The target was a DUF4864 domain-containing protein from Cyanophyceae.

Target sequence: MGEHFLSEPALVPNSAQSAERSLSAADLAAIQTVITQQITAFQADEAAMAFSFASPEIQARFQTADQFMDMVRSEYPSVYRPQSVNFEAVEIVQGSPVQAVTLLGPAGQWVTAFYQMERQADDTWRIAGCILIPLPGETI

Starting nanobody, numbered sequentially along the chain: EVQLVESGGGQVETGGSLRLSCQASGSIDSFFLVAWFRQRPGKEREFVATITIGRGTTTYGSSVKGRFTISRDNAKSTVYLQMNSLKPEDTAVYYCYAGRGFDRSWGQGTQVTVSS

Structure prediction before any mutation:
């Protein structure tokens, strides 16, 4: 199998960097697992566990798990207490995966959460951000 | 610290068209998505359209789908909302909205008035 580096443009043209920007099926599954585990931690009110899934930059900004949890309770009610969780497509934005997740919130409101994901040096995934868009026709 | 400035609002007759612009004071590459919301008289703000900054994936509110088109010009750090087949019900203040991380930014809004 050593002859394919130059002669197999359909497999790997000089686009190994393009392939490195693509997510594997294992990456997609790991991303969904991290998000699911954080939501489970919110549902159990396990602040330290929920905070552990945040990126190092987010951890530095919020300083403590309790401060992070307070923000989530006040600003992210549909993530804190979703009635349903449905994973949608993943899109690469500036090299970072963004996982769209449709949530049914605790008051019956539909929202889409856009999770900005960050790969760590040890090849695990953490949550670097989350933006809620109330869809369709919902208010803020 | 990035500022969002909407422009292009105004008065137009039913059936007319307008194009709104949302210009960021820095690069829009600092956001992973940009959206338009509107607030009709006496109503809460409601979602209109969103575009991701990467591949430009778009999503529309049901009341505007097929009539409005969101687009971007990264070189100008600008997102557009092309509004066609305007109706009096589209009269609202239109707000640009952008997200990065857990930070959210709103513009000041631009008035659109659709007369019969």
């Amino acid at each position: 199998m050593g002859e394919h580096f130059l002669s197999e443009p359909a497999l790997v043209p000089n686009s190994a960097q393009s392939a490195e920007r693509s997510l594997s099926a294992a990456d997609l599954a790991a991303i969904q697992t991290v998000i699911t585990q954080q939501i489970t931690a919110f549902q159990a009110d396990e602040a330290a566990m929920a905070f552990s899934f945040a990126s190092p930059e987010i951890q530095a900004r919020f300083q403590t798990a309790d401060q992070f949890m307070d923000m989530v309770r006040s600003e992210y009610p549909s993530v804190y207490r979703p009635q349903s969780v449905n994973f949608e497509a993943v899109e690469i934005v500036q090299g970072s995966p963004v996982q769209a997740v449709t949530l049914l919130g605790p008051a019956g409101q539909w929202v889409t959460a856009f999770y900005q994901m960050e790969r760590q040096a040890d090849d695990t995934w953490r949550i670097a951000g989350c933006i809620l868009i109330p869809l369709p026709g919902e208010t803020i | 610290e990035v500022q969002l400035v909407e422009s292009g609002g105004g008065q137009v007759e039913t059936g007319g068209s307008l194009r709104l612009s949302c210009q960021a004071s820095g690069s829009i590459d600092s956001f992973f998505l940009v959206a338009w919301f509107r607030q009709r008289p006496g109503k809460e703000r409601e979602f209109v359209a969103t575009i991701t900054i990467g591949r430009g994936t778009t999503t529309y509110g049901s009341s505007v789908k097929g009539r409005f088109t969101i687009s971007r010009d990264n070189a100008k750090s600008t997102v557009y909302l092309q509004m066609n087949s305007l109706k009096p019900e589209d009269t609202a203040v239109y707000y640009c909205y952008a997200g990065r991380g857990f930070d959210r930014s709103w513009g000041q809004g631009t008035q659109v008035t659709v007369s019969s």

All structures and effects on binding described here were computed predictions, not measurements.

The first step applied L33I and G101S to the binder, and the pair was predicted to be beneficial for binding. In CDR1, I33 packed against target F114 and I131 as leucine had, and also reached I133, which binder F37 stopped touching. In CDR3, S101 kept the backbone-to-backbone hydrogen bond with target C130 and lost a bond to Q116, while its hydroxyl bonded to the backbone of A128. That small polar anchor may have helped, although the two replacements could not be credited separately. Both were carried forward.

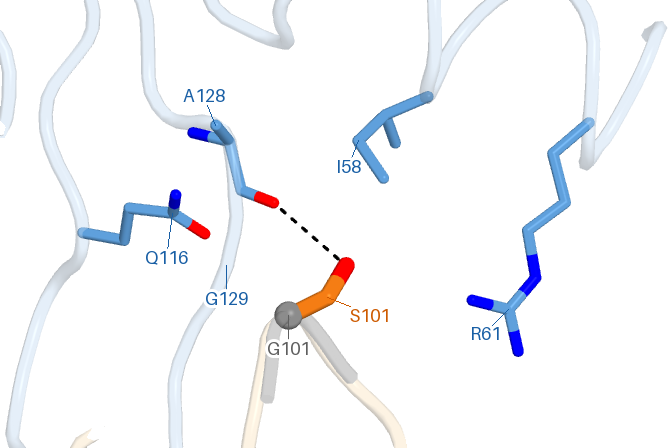
G101S with target I58, R61, Q116, A128 and G129, showing the old residue in gray, the new side chain in orange and target residues in blue. Here and below, any dashes link polar atoms that lie close in one sampled model; the text follows the consensus of the predictions, so the two can differ.

Following R55V and D103H, the modelled complex showed greatly impaired binding relative to the best design so far. V55 in CDR2 preserved both the packing and the backbone hydrogen bond with target E91. In CDR3, however, D103 had formed a salt bridge with target R61, and the mostly uncharged histidine offered only a hydrogen bond and packing. The missing charge pair was the likelier cause, and neither replacement was kept.

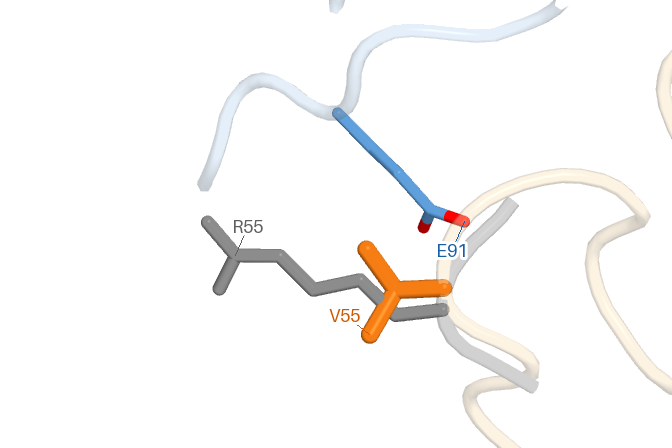
R55V beside target E91.

The S101R and F102V mutant looked like a large step backward in predicted binding. Binder S101 had bonded to the target strand at A128 and C130, while F102 had lain against I58, M71, Y76 and residues 128 to 130. The mutant could not be docked reliably, so its contacts were unknown. A long cation may have been hard to fit beside the strand, or valine may have been too small. The pair was dropped.

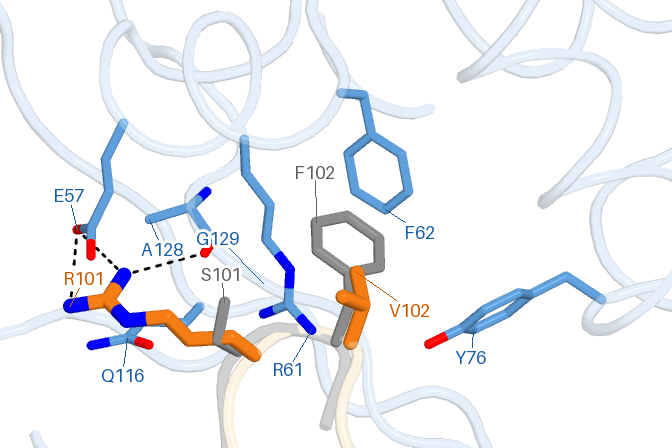
F102V and S101R among target E57, R61, F62, Y76, Q116, A128 and G129.

After F31M and T57R, predicted binding to the target was reduced. Binder F31 had only grazed target V93, and methionine found no lasting partner. In CDR2, R57 turned threonine's hydrogen bond with target E91 into a salt bridge, but binder T52 stopped packing on that glutamate. The new charge pair may have come at the expense of the surrounding fit, and both replacements were discarded.

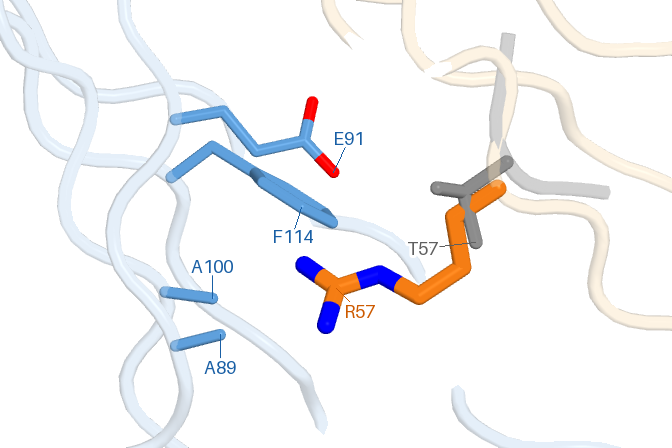
T57R with target A89, E91, A100 and F114.

For binding to the target, F102I was computed to be beneficial. The phenylalanine in CDR3 had touched target I58, M71, Y76, A128, G129 and C130, whereas isoleucine packed against R61 and F62. Fewer partners did not obviously explain a gain, but a compact, branched hydrophobe may have sat more comfortably here than an aromatic ring. I102 joined the best design so far.

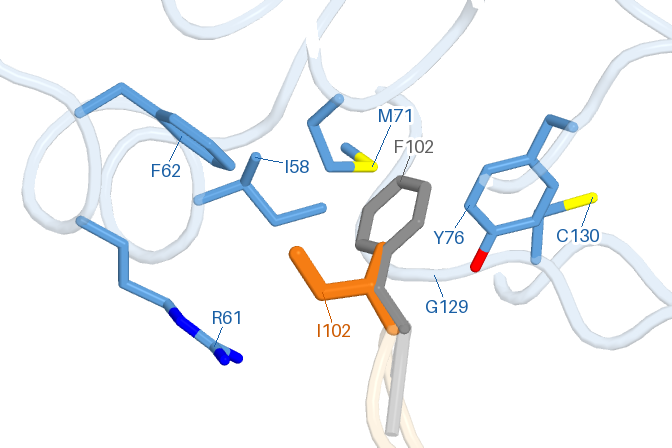
F102I among target I58, R61, F62, M71, Y76, G129 and C130.

Applied to this binder, G54P was predicted to be strongly detrimental. The CDR2 glycine had lightly brushed the target strand from E91 to V93. Proline packed on V93, but binder T52 lost its packing against E91 and R55 lost its backbone hydrogen bond to it. Glycine leaves room and permits backbone angles that proline cannot adopt, so the loop had probably been forced out of position. G54 stayed.

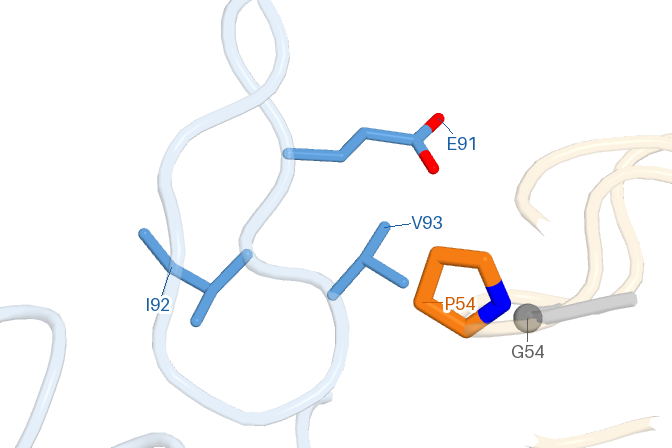
G54P beside target E91, I92 and V93.

With F32Y and S101A, the complex showed much weaker predicted binding. Binder F32 had packed on target V93, V98, F114, Q116 and I131, and tyrosine retained only V98 and Q116. Alanine kept the backbone bonds at position 101 but had no hydroxyl for target A128. The binder also shifted, moving T52 from packing on target E91 to F114 and breaking the bond from T57 to E91. Either a hydroxyl added to a greasy patch or one removed from an anchor could have been responsible, and neither replacement was retained.

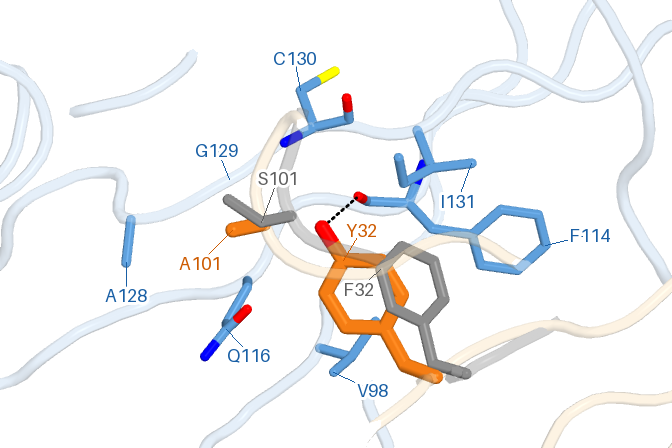
F32Y and S101A with target V98, F114, Q116, A128, G129, C130 and I131.

The D29N and G54Y mutant looked like a step backward for modelled binding. In CDR1, the backbone hydrogen bond from position 29 to target Q94 faded to a slight touch. Y54 packed on target V93 and Q94 and bonded to the latter, and binder E44 met target T139. Meanwhile, binder F32 left target Q116 and I131, and T52 lost its bond to E91. The bulky ring may have displaced established contacts while making its own. The pair was set aside.

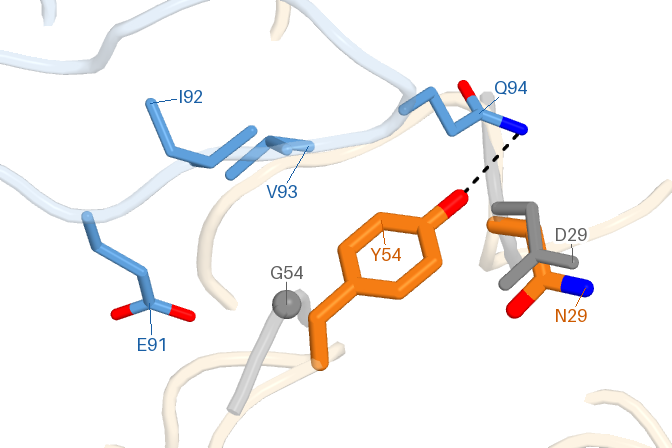
G54Y and D29N beside target E91, I92, V93 and Q94.

Following G99S and S101Q, computed binding was sharply reduced. In CDR3, G99 had only skimmed target I131, while S101 in the best design so far bonded to Q116, A128 and C130. No dependable arrangement of the mutant complex emerged, leaving no new contacts to inspect. Both replacements added bulk where the loop ran close to the target, which may have crowded it. Both were dropped.

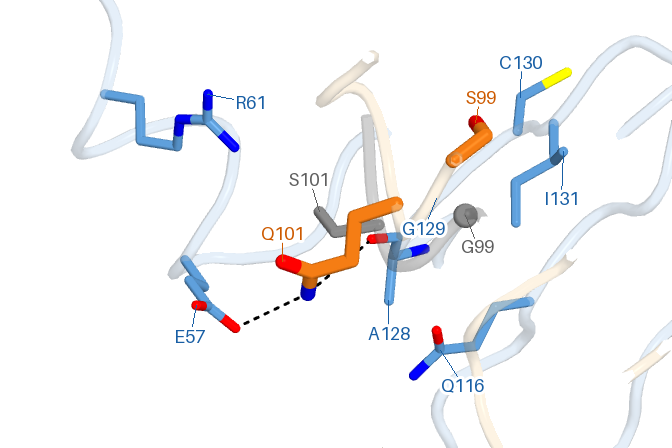
S101Q and G99S with target E57, R61, Q116, A128, G129, C130 and I131.

For predicted binding, T52G together with S101D was highly detrimental. Binder T52 had both packed on and hydrogen bonded to target E91, and glycine made no persistent contact. D101 held on to target C130 through the backbone but lost Q116 and A128. Unlike serine, a charged aspartate cannot donate a side-chain hydrogen bond. Two separate anchors were thus weakened at once, and the pair was not kept.

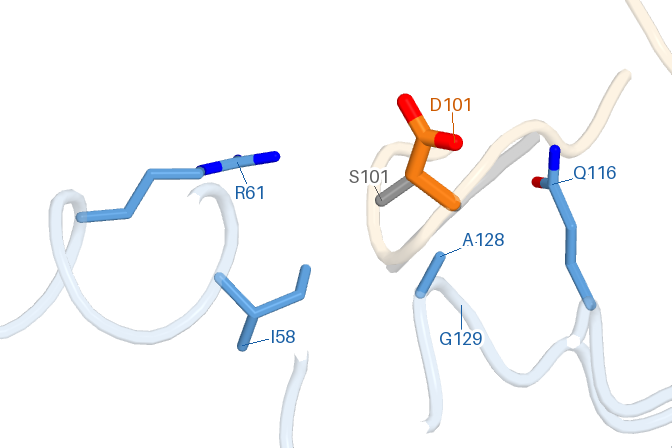
S101D among target I58, R61, Q116, A128 and G129.

On its own, D103Q was predicted to be very detrimental to binding. The binder's salt bridge with target R61 disappeared, and the neutral glutamine merely brushed R61 and I131. This step isolated position 103 and agreed with the earlier histidine variant, suggesting that R61 needed a negative partner and that polarity alone was insufficient. D103 remained.

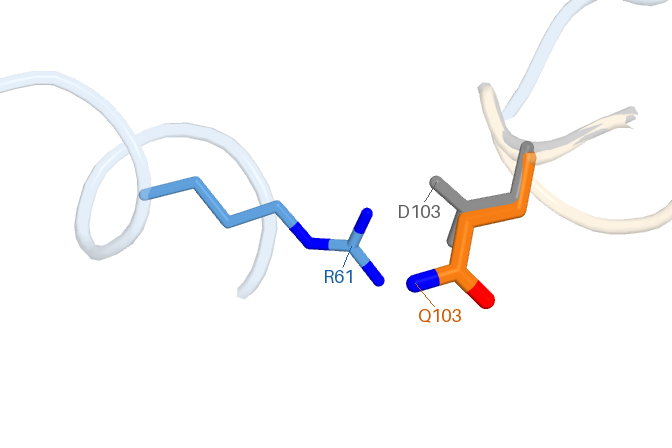
D103Q beside target R61.

Following F31L and Y97T, the modelled complex showed severely impaired binding. Binder position 31 stayed marginal, brushing target Q94 instead of V93. At the base of CDR3, Y97 had covered target I131 and I133, but threonine scarcely reached I133. Binder I102 gained packing on target Y76 and R104 bonded to the L132 backbone, yet the links from R55 to E91, S101 to Q116 and R104 to E75 were lost. The large ring had probably helped seat the binder on the hydrophobic strand. Neither replacement went forward.

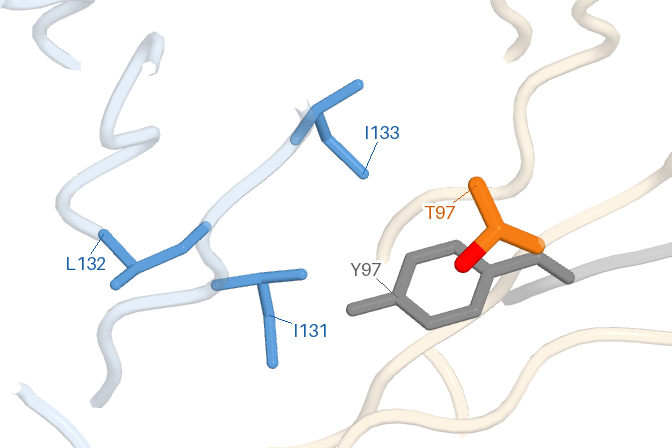
Y97T beside target I131, L132 and I133.

The F32R and R55Y mutant looked like a setback for predicted binding. Binder R32 still lay against target V93, V98 and Q116, but like tyrosine before it, it missed F114 and I131. Y55 kept the contacts with target E91 and added a hydrogen bond to E20. That addition apparently did not make up for placing a charge on a hydrophobic patch, although the effects were not separated. The pair was discarded.

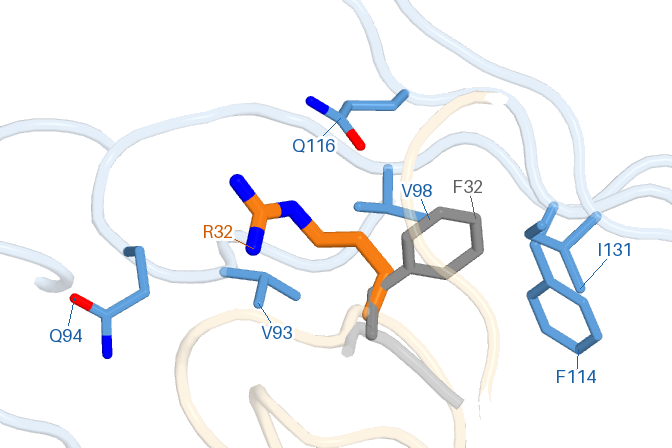
F32R with target V93, Q94, V98, F114, Q116 and I131.

After G54R, binding was predicted to be greatly reduced. Where glycine had made only light contact, arginine bonded to the backbone of target I92 and packed on V93, but binder T52 again lost its packing on E91. Proline, tyrosine and arginine at position 54 had each gained contact with V93 while disturbing the hold of T52 on E91, suggesting that this turn worked best without a side chain. Glycine was retained.

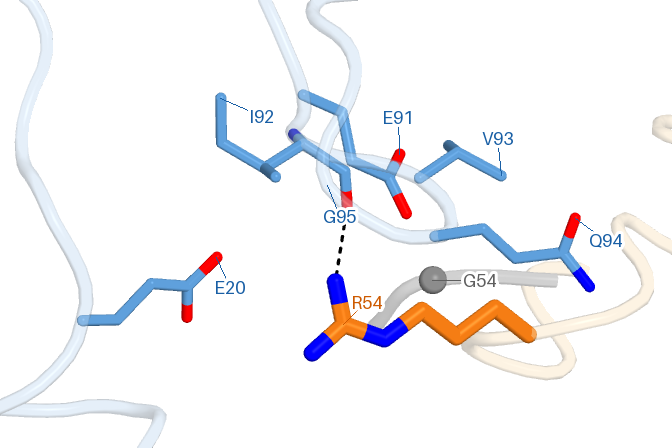
G54R with target E20, E91, I92, V93, Q94 and G95.

For binding to the target, D29L with T57S was predicted to be beneficial. Binder L29 kept the backbone hydrogen bond to target Q94, and S57 bonded to E91 just as threonine had. The pair removed a charge from CDR1 and a methyl group from CDR2, but the unchanged contacts did not explain the gain or show which replacement mattered. Both entered the best design so far.

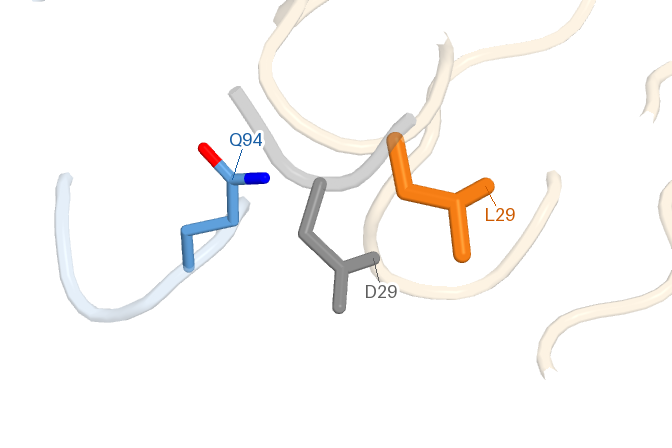
D29L beside target Q94.

Applied to that design, R100L was expected to be detrimental to binding. Arginine and leucine at this CDR3 position both only grazed target Q116 and I131. Binder R104 gained packing on I131, but S101 lost its backbone bond to Q116. The effect may therefore have been indirect, through the shape of the loop, and R100 stayed.

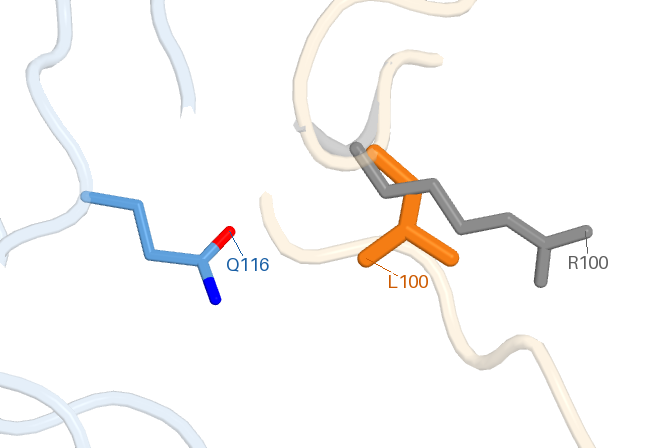
R100L beside target Q116.

Following I33L and S101G, which undid the first step, the complex showed impaired binding in the prediction. Binder L33 packed on target F114 and I131 and reached I133, which isoleucine no longer touched in this background, and R104 gained contact with I131. G101 kept the backbone bonds to target Q116 and C130 but lost the bond to A128. That bond had accompanied the better design in both comparisons, making serine the more plausible contributor, though it was never isolated. I33 and S101 were kept.

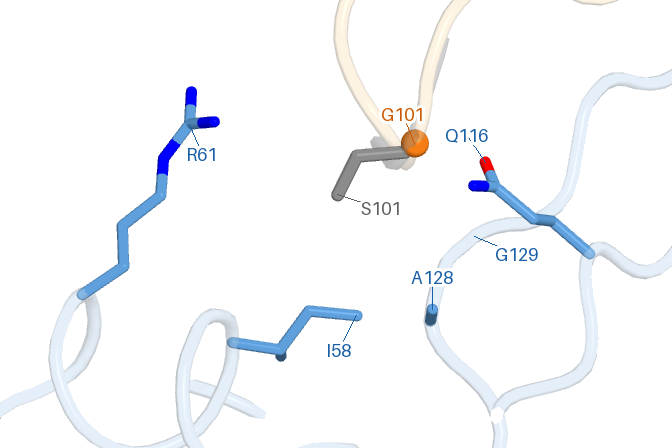
S101G among target I58, R61, Q116, A128 and G129.

The R104Q mutant looked like a step backward in computed binding. The CDR3 arginine had formed a salt bridge with target E75, whereas the shorter, neutral glutamine made no stable contact. This charge pair appeared useful, though its loss cost less than that of the neighbouring one at binder D103. R104 was retained.

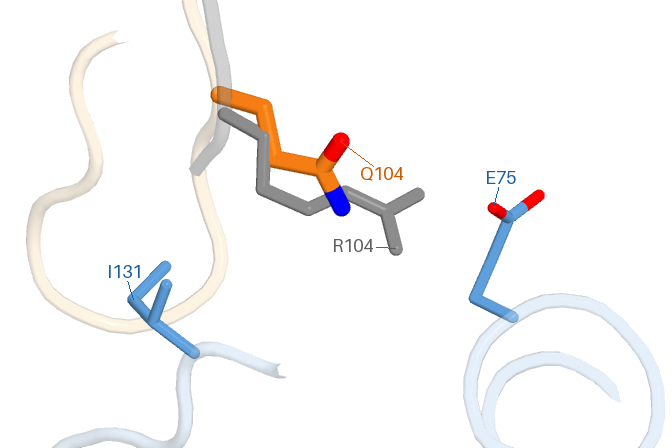
R104Q with target E75 and I131.

The best design overall carried D29L, L33I, T57S, G101S and F102I, and was predicted to bind far better than the starting nanobody, with a confidently modelled interface.

Final sequence: EVQLVESGGGQVETGGSLRLSCQASGSILSFFIVAWFRQRPGKEREFVATITIGRGSTTYGSSVKGRFTISRDNAKSTVYLQMNSLKPEDTAVYYCYAGRSIDRSWGQGTQVTVSS

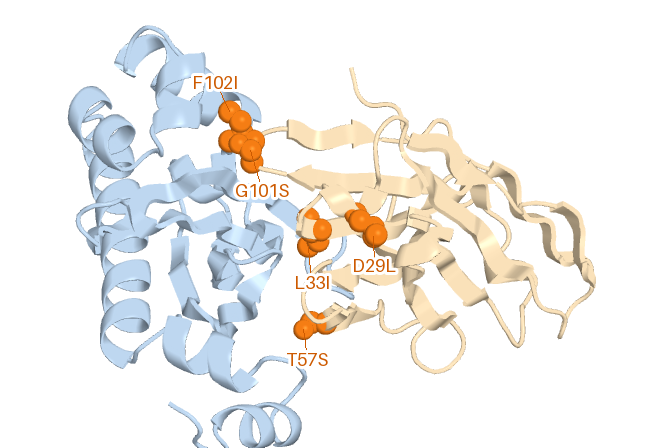
The final complex, with the target in pale blue, the binder in pale orange and side chains that differ from the start as orange spheres.

Taken together, the predictions favored a binder that anchored CDR3 to the target strand at A128 and C130 through a small hydrogen bond donor, serine at 101. Beside it they favored isoleucine at 102 against target R61, F62 and Y76, an acid at 103 for target R61, and arginine at 104 for target E75. The hydrophobic surface formed by target F114, I131, I133 and P134 suited binder I33, Y97, F37 and F47, with phenylalanine preferred at 32 near target Q116. Target E91 was best held by small hydroxyl side chains at binder 52 and 57 and by the backbone of 55, while L29 bonded to target Q94 through its backbone.

The predictions argued against neutralizing either salt bridge, replacing binder G54 or swapping R100 for leucine. On the less certain evidence of paired replacements, they also disfavored long or charged residues at 101, added polarity at 32 and a small residue at 97. New contacts seldom helped when they disturbed these anchors.